The starting design is an 81-residue minibinder that lays three strands and several loops against its target, a UrcA family protein from the Rhizobium/Agrobacterium group. The structures and binding effects described here are all predicted by computer, and none has been measured.

Target sequence: MKTMVTIALGVSRLKLKPMMLPVVGFGVAFMAANAQADQLHFNLRLTVHDYARLVASSRACDTPLVPEGLKQSILDVIRMDANLDDEAIAKTMDAAVRKQRRGMPGCSRATIEVARANLNRDLTALKYSVDNQ

Starting design: QEVEIEGRKLKGTYYPEKDPDEKKDAEVEFKDGKAYLNGKEIPEKRVPVRVYYDSDLKKNILSVYVMDDDNDIIEVKEEIN

Predicted structure:
Amino acid sequence: MKTMVTIALGVSRLKLKPMMLPVVGFGVAFMAANAQADQLHFNLRLTVHDYARLVASSRACDTPLVPEGLKQSILDVIRMDANLDDEAIAKTMDAAVRKQRRGMPGCSRATIEVARANLNRDLTALKYSVDNQ
Amino acid sequence: QEVEIEGRKLKGTYYPEKDPDEKKDAEVEFKDGKAYLNGKEIPEKRVPVRVYYDSDLKKNILSVYVMDDDNDIIEVKEEIN
Repeated sequence: MKTMVTIALGVSRLKLKPMMLPVVGFGVAFMAANAQADQLHFNLRLTVHDYARLVASSRACDTPLVPEGLKQSILDVIRMDANLDDEAIAKTMDAAVRKQRRGMPGCSRATIEVARANLNRDLTALKYSVDNQ
Repeated sequence: QEVEIEGRKLKGTYYPEKDPDEKKDAEVEFKDGKAYLNGKEIPEKRVPVRVYYDSDLKKNILSVYVMDDDNDIIEVKEEIN
């Protein structure tokens, strides 16, 4: 039985501001800088989460479905940002795997497929965030 | 595929970083263009939204990720058909 992963963007922010403000440029610049930093942090945490889900779910199935060197390739992206502590993040990735494994009662190929798809999207978003800090 | 998130309440559980042995409940509500985690407004951010088919439940699942003040990634879910 196949599990299909479909990514859809939620539109929780449909309530747009009803007017243009004369000082929007100044306020927008400040929001953009804060939004970039928040987005990098969020994309990093999400990447760690989905990496851990993929590794833990693959182990729950006793199968080598994790690409060789995946952890290192993620850390290579992280090292592109001198402000990120790659050694601390590597430890966090290992701890996240143990945490995710504890929450998994058994083998689920649907979980592996979702984790892989999400991680691919997370890595694209993370690379973008690092490049645009 | 687009899924309207406004007006939904989604539920999940997670293990907090501060107390990893204690599973906690999470409820995320989307209203008025904002998101609320257990009644507390969380900062406006891009919120990854996933839709997948769970073959065991024979249902499509709406899955949403949020981050709390302690940097926990929390997944909340809703069956949507």

The binder's P48, Y65, M67, N71 and I73 cover a helical stretch of the target that includes H41, F42, R45, L46 and H49. Nearby, the binder's R50 and Y52 reach the target's N118 and V114, and its V49 forms a backbone hydrogen bond with the target's A8. Salt bridges join the binder's E17 to the target's R45 and K99, D21 to R102, R50 to D122, and E75 to R53. Each mutant is made from, and compared with, the best design so far, called the baseline. Edited positions always belong to the binder.

The first mutant has two edits, E to S at position 4 and V to W at position 49, and ranks about the same as the starting design. Loop residue S4 gains a backbone hydrogen bond with the target's S12. The large W49 ring lies against the target's L14 and the stretch from G25 to V28, and its backbone pairs with G27 instead of A8. The binder also shifts, so these contacts may simply replace the earlier arrangement. Neither edit is kept.

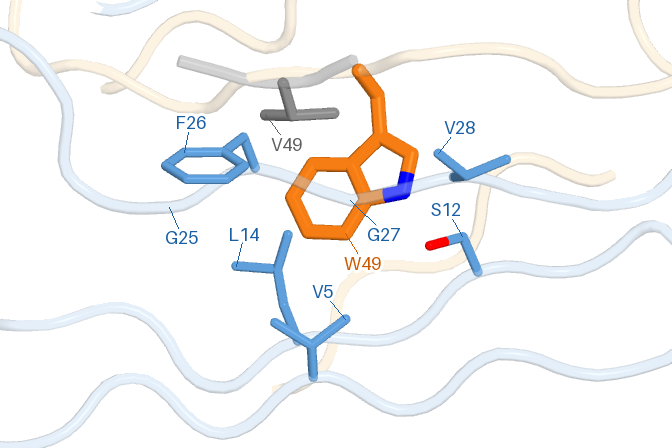
V to W at position 49, with the old side chain in gray, the new one in orange, and target residues including L14, F26 and G27 in blue. Throughout, dashed lines are the polar contacts of just the one model drawn; the discussion ignores those that don't recur across predictions.

With E to A at position 75, predicted affinity decreases. This strand residue forms a salt bridge with the target's R53, which alanine's methyl group cannot do. The model cannot place the mutant reliably, so the lost charge pair is a plausible cause rather than a visible one. E75 stays.

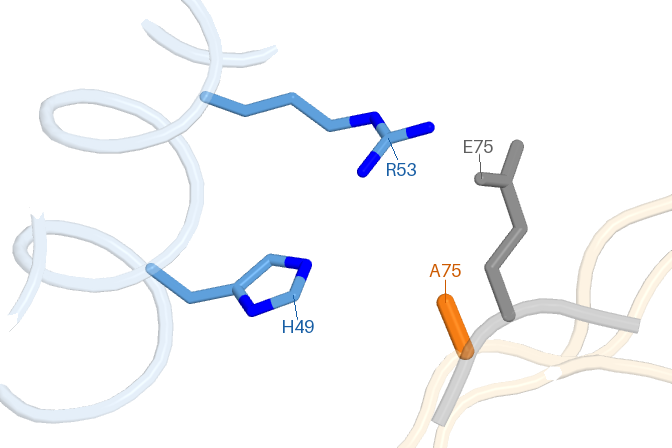
E to A at position 75, with the target's H49 and R53.

Changing R to F at position 50 also ranks worse, and leaves the binder's placement uncertain. From its strand, R50 rests against the target's I7 and N118, hydrogen bonds to N118 and pairs with the acidic D122. Phenylalanine offers bulk but neither charge nor a side-chain hydrogen bond donor, which probably suits this partly polar site poorly. The arginine is retained.

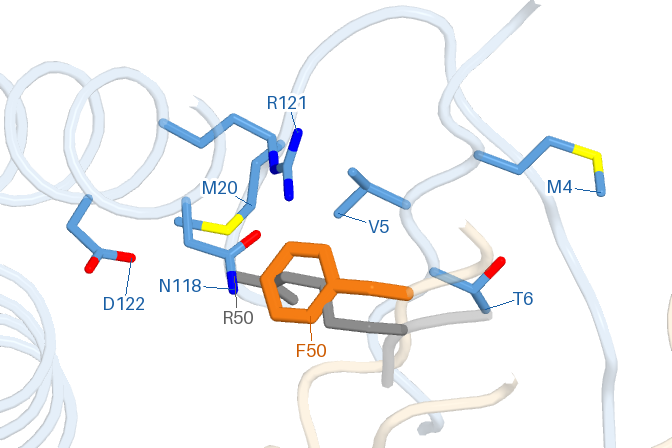
R to F at position 50, near the target's N118, R121 and D122.

Next come D to Q at position 21 and G to L at position 33, which leave predicted affinity about level. Both are in loops. The neutral Q21 only grazes the target's R102, where aspartate made a salt bridge. G33 brushes the target's S12 and R13, while L33 finds no lasting partner. Neither site appears decisive, and the baseline stands.

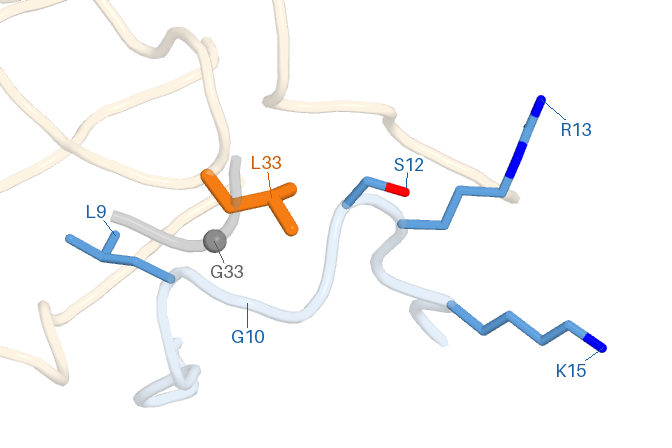
G to L at position 33, near the target's S12 and R13.

A mutant combining Y to Q at position 52 with Y to D at position 65 is less likely to bind, by the model. In the baseline, Y52 leans on the target's V114, while Y65 covers its L46 and H49 and hydrogen bonds to R53 and N118. The mutant has no dependable placement. Losing aromatic surface could matter, as could putting an acid beside the target's L46, but the two edits cannot be separated. Both are dropped.

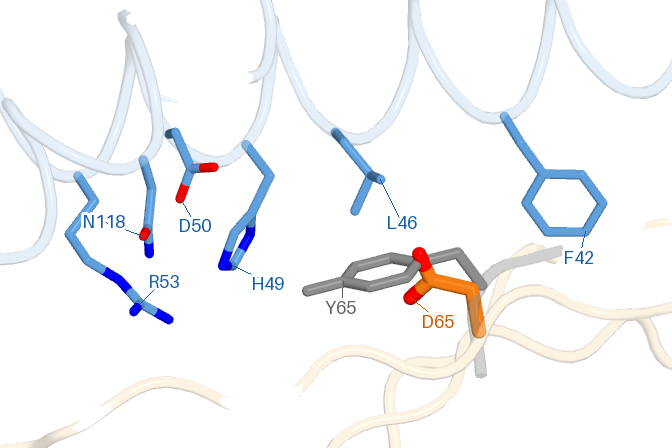
Y to D at position 65, with the target's L46, H49, R53 and N118.

The edit P to L at position 48 ranks far better. Proline in this strand contacts the target's F42, and leucine keeps that contact while reaching its L9 too. A longer, flexible hydrocarbon likely fills this nonpolar spot more fully, and it restores the backbone NH that proline lacks. Elsewhere, the binder's K45 gains a salt bridge with the target's D38, while its R46 leaves Q39 and its R50 loses the hydrogen bond to N118. This mutant becomes the baseline.

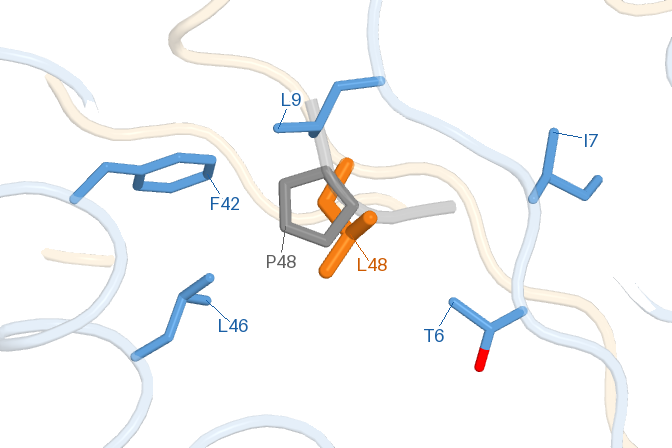
P to L at position 48, among target residues including L9, F42 and L46.

Shortening E to D at position 75 makes little difference to predicted affinity. Aspartate still forms the salt bridge with the target's R53. Set beside the alanine result, this suggests that the negative charge matters more than the length of the side chain carrying it. The baseline keeps its glutamate.

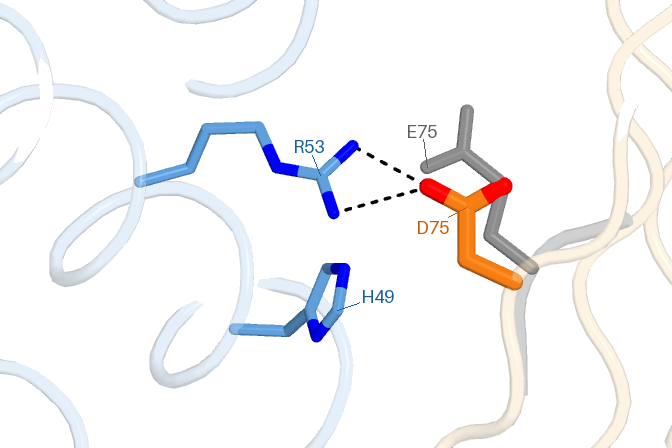
E to D at position 75, with the target's H49 and R53.

When the edit is I to Q at position 73, predicted affinity decreases sharply. In the baseline, this strand isoleucine nestles among the target's F42, R45, L46 and H49. The model finds no convincing arrangement for the mutant. A polar amide is probably a poor substitute among these rings and hydrocarbon segments, where it would give up water without good partners in return. I73 remains.

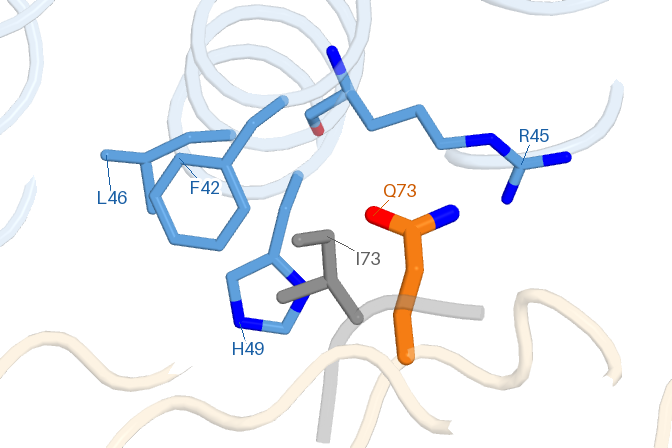
I to Q at position 73, facing the target's F42, R45, L46 and H49.

Together, Y to M at position 52 and M to I at position 67 rank far worse. M52 keeps tyrosine's contact with the target's V114 and adds K2 and M4. Strand residue M67 spans the target's H41, F42 and R45, whereas the shorter, branched isoleucine misses H41. The binder's N71 also loses H41, its R50 loses packing with N118, and its E17 switches from the target's R45 to K99. Poorer coverage of the helix may outweigh the new contacts, though neither edit can be blamed alone. Both are discarded.

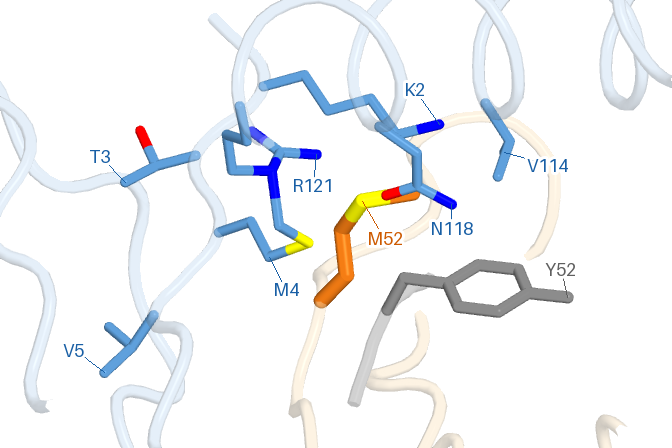
Y to M at position 52, with target residues including K2, M4 and V114.

Going from L to W at position 48 makes the design much less likely to bind, by the model. Leucine fits against the target's L9 and F42, but with tryptophan the complex is too uncertain to interpret. Since leucine outperforms both proline and tryptophan, the site seems to select for size and shape as well as nonpolar character. L48 stays.

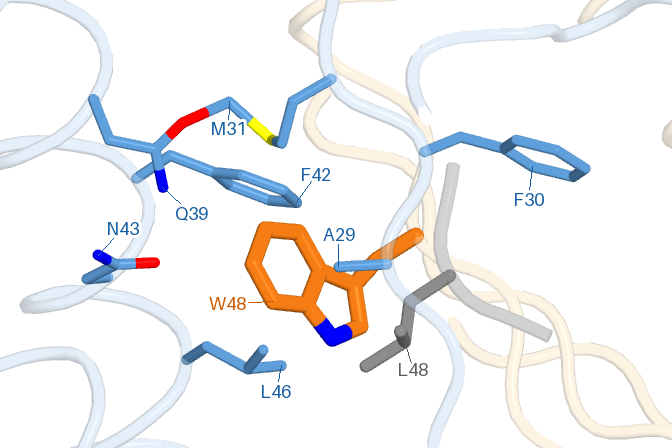
L to W at position 48, near the target's Q39, F42 and L46.

The mutant with P to V at position 20 ranks level with the baseline. Either residue in this loop hydrogen bonds to the target's R102 through its backbone, which would explain why the side chain matters little. The binder's Y65 loses contact with the target's H49 at no evident cost. The edit is not carried forward.

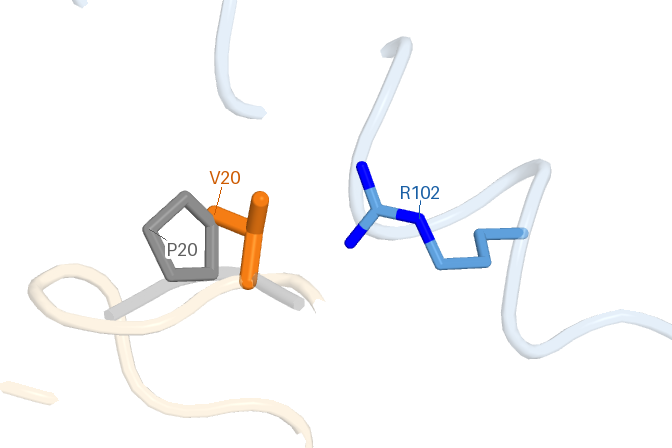
P to V at position 20, beside the target's R102.

Predicted affinity is also about unchanged after V to E at position 47. This strand valine only skims the target's V11 and F42, and glutamate skims F42 alone, so there is probably little packing to lose. The binder shifts, with its K45 meeting the target's A35 and its Y65 leaving H49. The baseline keeps V47.

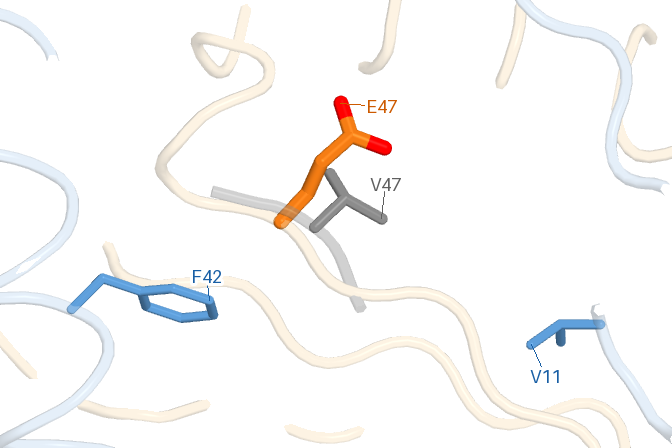
V to E at position 47, near the target's V11 and F42.

The pair M to E at position 67 and N to E at position 71 ranks worse. Both glutamates form salt bridges with the target's R45, and E67 still contacts F42, but both positions lose the target's H41. The binder moves, and its E17 trades the target's R45 for K99. The new acids may just displace an existing partner of R45 while giving up useful packing. Neither is adopted.

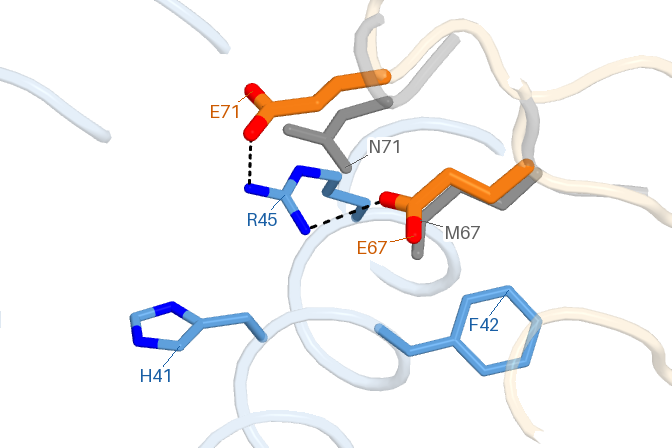
M to E at position 67 and N to E at position 71, with the target's H41, F42 and R45.

Combining V to I at position 49 with I to N at position 73 gives a large decrease in predicted affinity. V49 makes only glancing contact with the target's I7 and V11, while I49 rests on I7 and pairs with its backbone. N73 hydrogen bonds to the target's R45 but gives up isoleucine's packing against F42, R45, L46 and H49. The binder's Y65 also loses its hydrogen bond to the target's N118, and N71 leaves H41. The earlier glutamine result makes position 73 the likelier cause, although this mutant does not isolate it. The baseline holds.

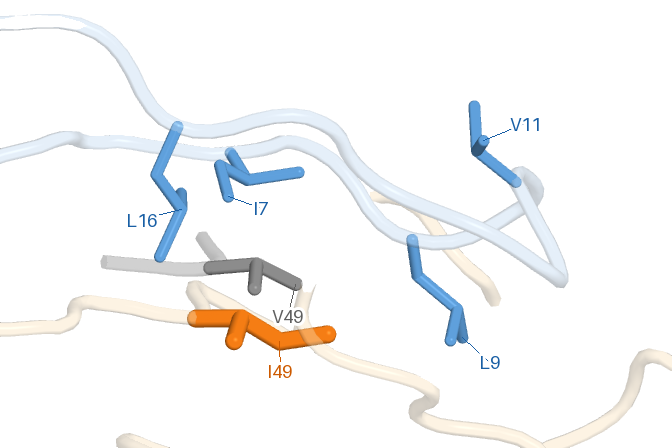
V to I at position 49, with the target's I7, L9, V11 and L16.

With R to Q at position 46 and K to G at position 77, the rank hardly moves. The binder's loop residue R46 lightly brushes the target's D38 and F42, and glutamine brushes only F42. Glycine removes a positive charge from near the target's R53, and the binder's E75 gains a hydrogen bond to H49. Those changes look helpful, so the contacts do not explain the flat result. Neither edit is kept.

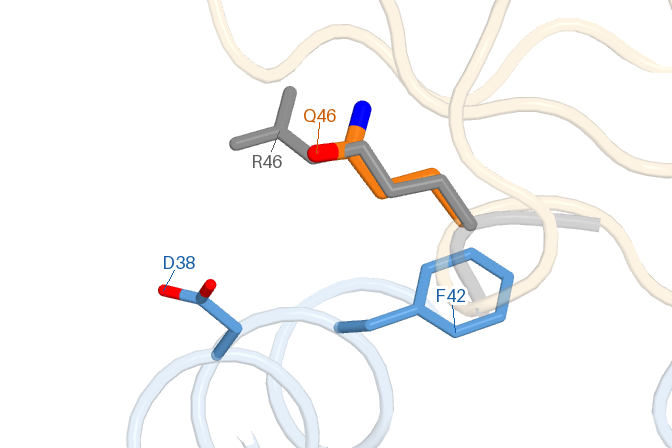
R to Q at position 46, near the target's D38 and F42.

Lengthening D to E at position 21 leaves the design about as likely to bind, by the model. Glutamate keeps the charge but makes only faint contact with the target's R102. As with glutamine here, the salt bridge disappears without a clear penalty, perhaps because water competes well for charges on a loop. D21 remains.

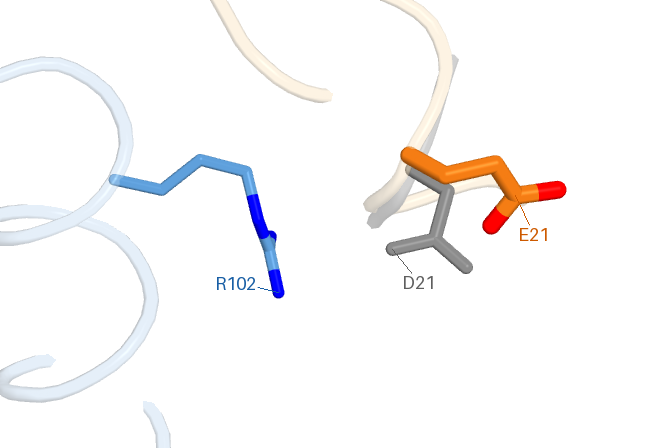
D to E at position 21, beside the target's R102.

For R to S at position 46 with V to T at position 51, predicted affinity stays about the same. Serine retains a slight touch on the target's F42 and loses the one on D38. V51 skims the target's V5 and I7, whereas T51 forms a backbone hydrogen bond with V5. Extra pairing with this end of the target again brings no net gain, and both edits are set aside.

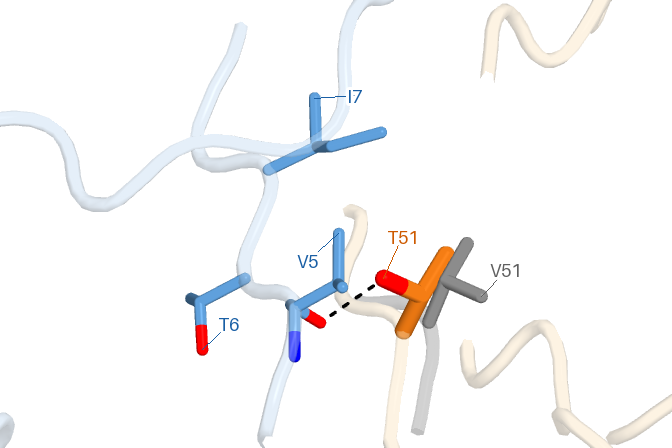
V to T at position 51, alongside the target's V5, T6 and I7.

The mutant carrying K to Q at position 45 and Y to N at position 65 ranks better. In its loop, Q45 replaces lysine's salt bridge to the target's D38 with a hydrogen bond and spreads across A35, D38 and Q39. The binder's neighboring R46 takes over the salt bridge. The smaller N65 keeps contact with the target's L46 but gives up H49 and the hydrogen bond to N118, while the binder's L48 now reaches L46 too. The gain may come from this closer fit along the helix, but neither edit can take the credit alone. Both enter the baseline.

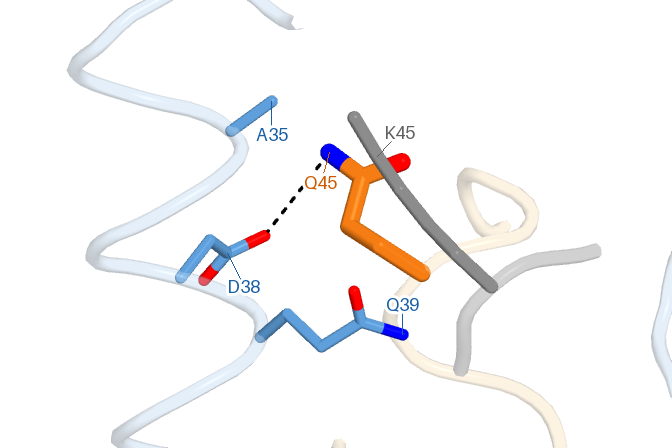
K to Q at position 45, with the target's A35, D38 and Q39.

Making I to R at position 5 and F to L at position 30 leaves the rank much as it was. Neither the loop position 5 nor the strand position 30 has a consistent target partner before or after, which fits the neutral outcome. The binder shifts and its Q45 loses the hydrogen bond to the target's D38. These edits are not kept.

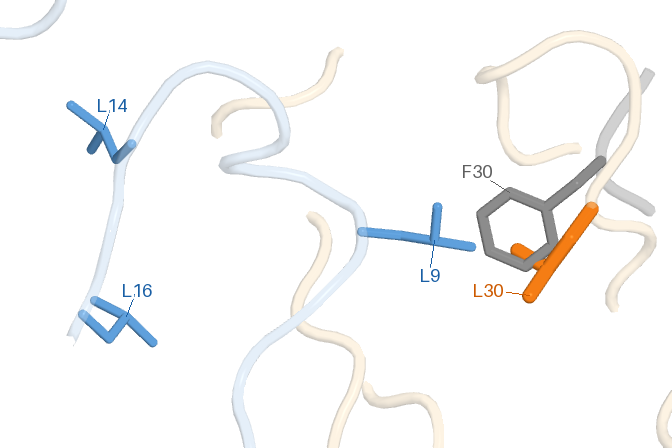
F to L at position 30, with the target's L9, L14 and L16.

The best design overall carries P to L at position 48, K to Q at position 45 and Y to N at position 65. It ranks far better than the starting design, and the model is confident about its interface.

Final design: QEVEIEGRKLKGTYYPEKDPDEKKDAEVEFKDGKAYLNGKEIPEQRVLVRVYYDSDLKKNILSVNVMDDDNDIIEVKEEIN

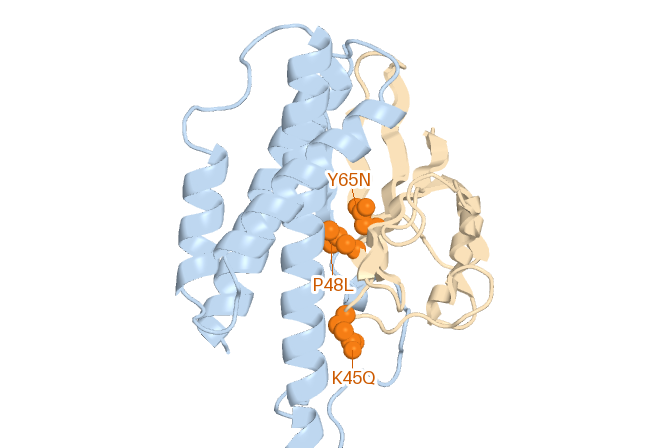
The whole final complex, with the target in pale blue, the binder in pale orange, and side chains that differ from the start as orange spheres.

For this target, the predictions favor medium-sized nonpolar side chains over the helix face formed by its H41, F42, R45, L46 and H49. The clearest cases are leucine at binder position 48, which does much better than proline or tryptophan, and isoleucine at 73, where both mutants carrying an amide fare badly. Methionine at 67 and tyrosine at 52, the latter against the target's V114, also look worth keeping, though they are only changed alongside other edits.

Around that patch, the model prefers an acid at binder position 75, either E or D, for the target's R53, and arginine at 50 near the target's N118 and D122. Glutamine at 45 and asparagine at 65 are favored as a pair, with the binder's Q45 and R46 meeting the target's D38. The binder's loop residues 20 and 21 tolerate the changes tried, and added backbone pairing with the target's early residues brings no predicted benefit. The predictions argue against too much bulk at 48, removing the charge at 50 or 75, and trading packing on the helix for polar contacts with the target's R45.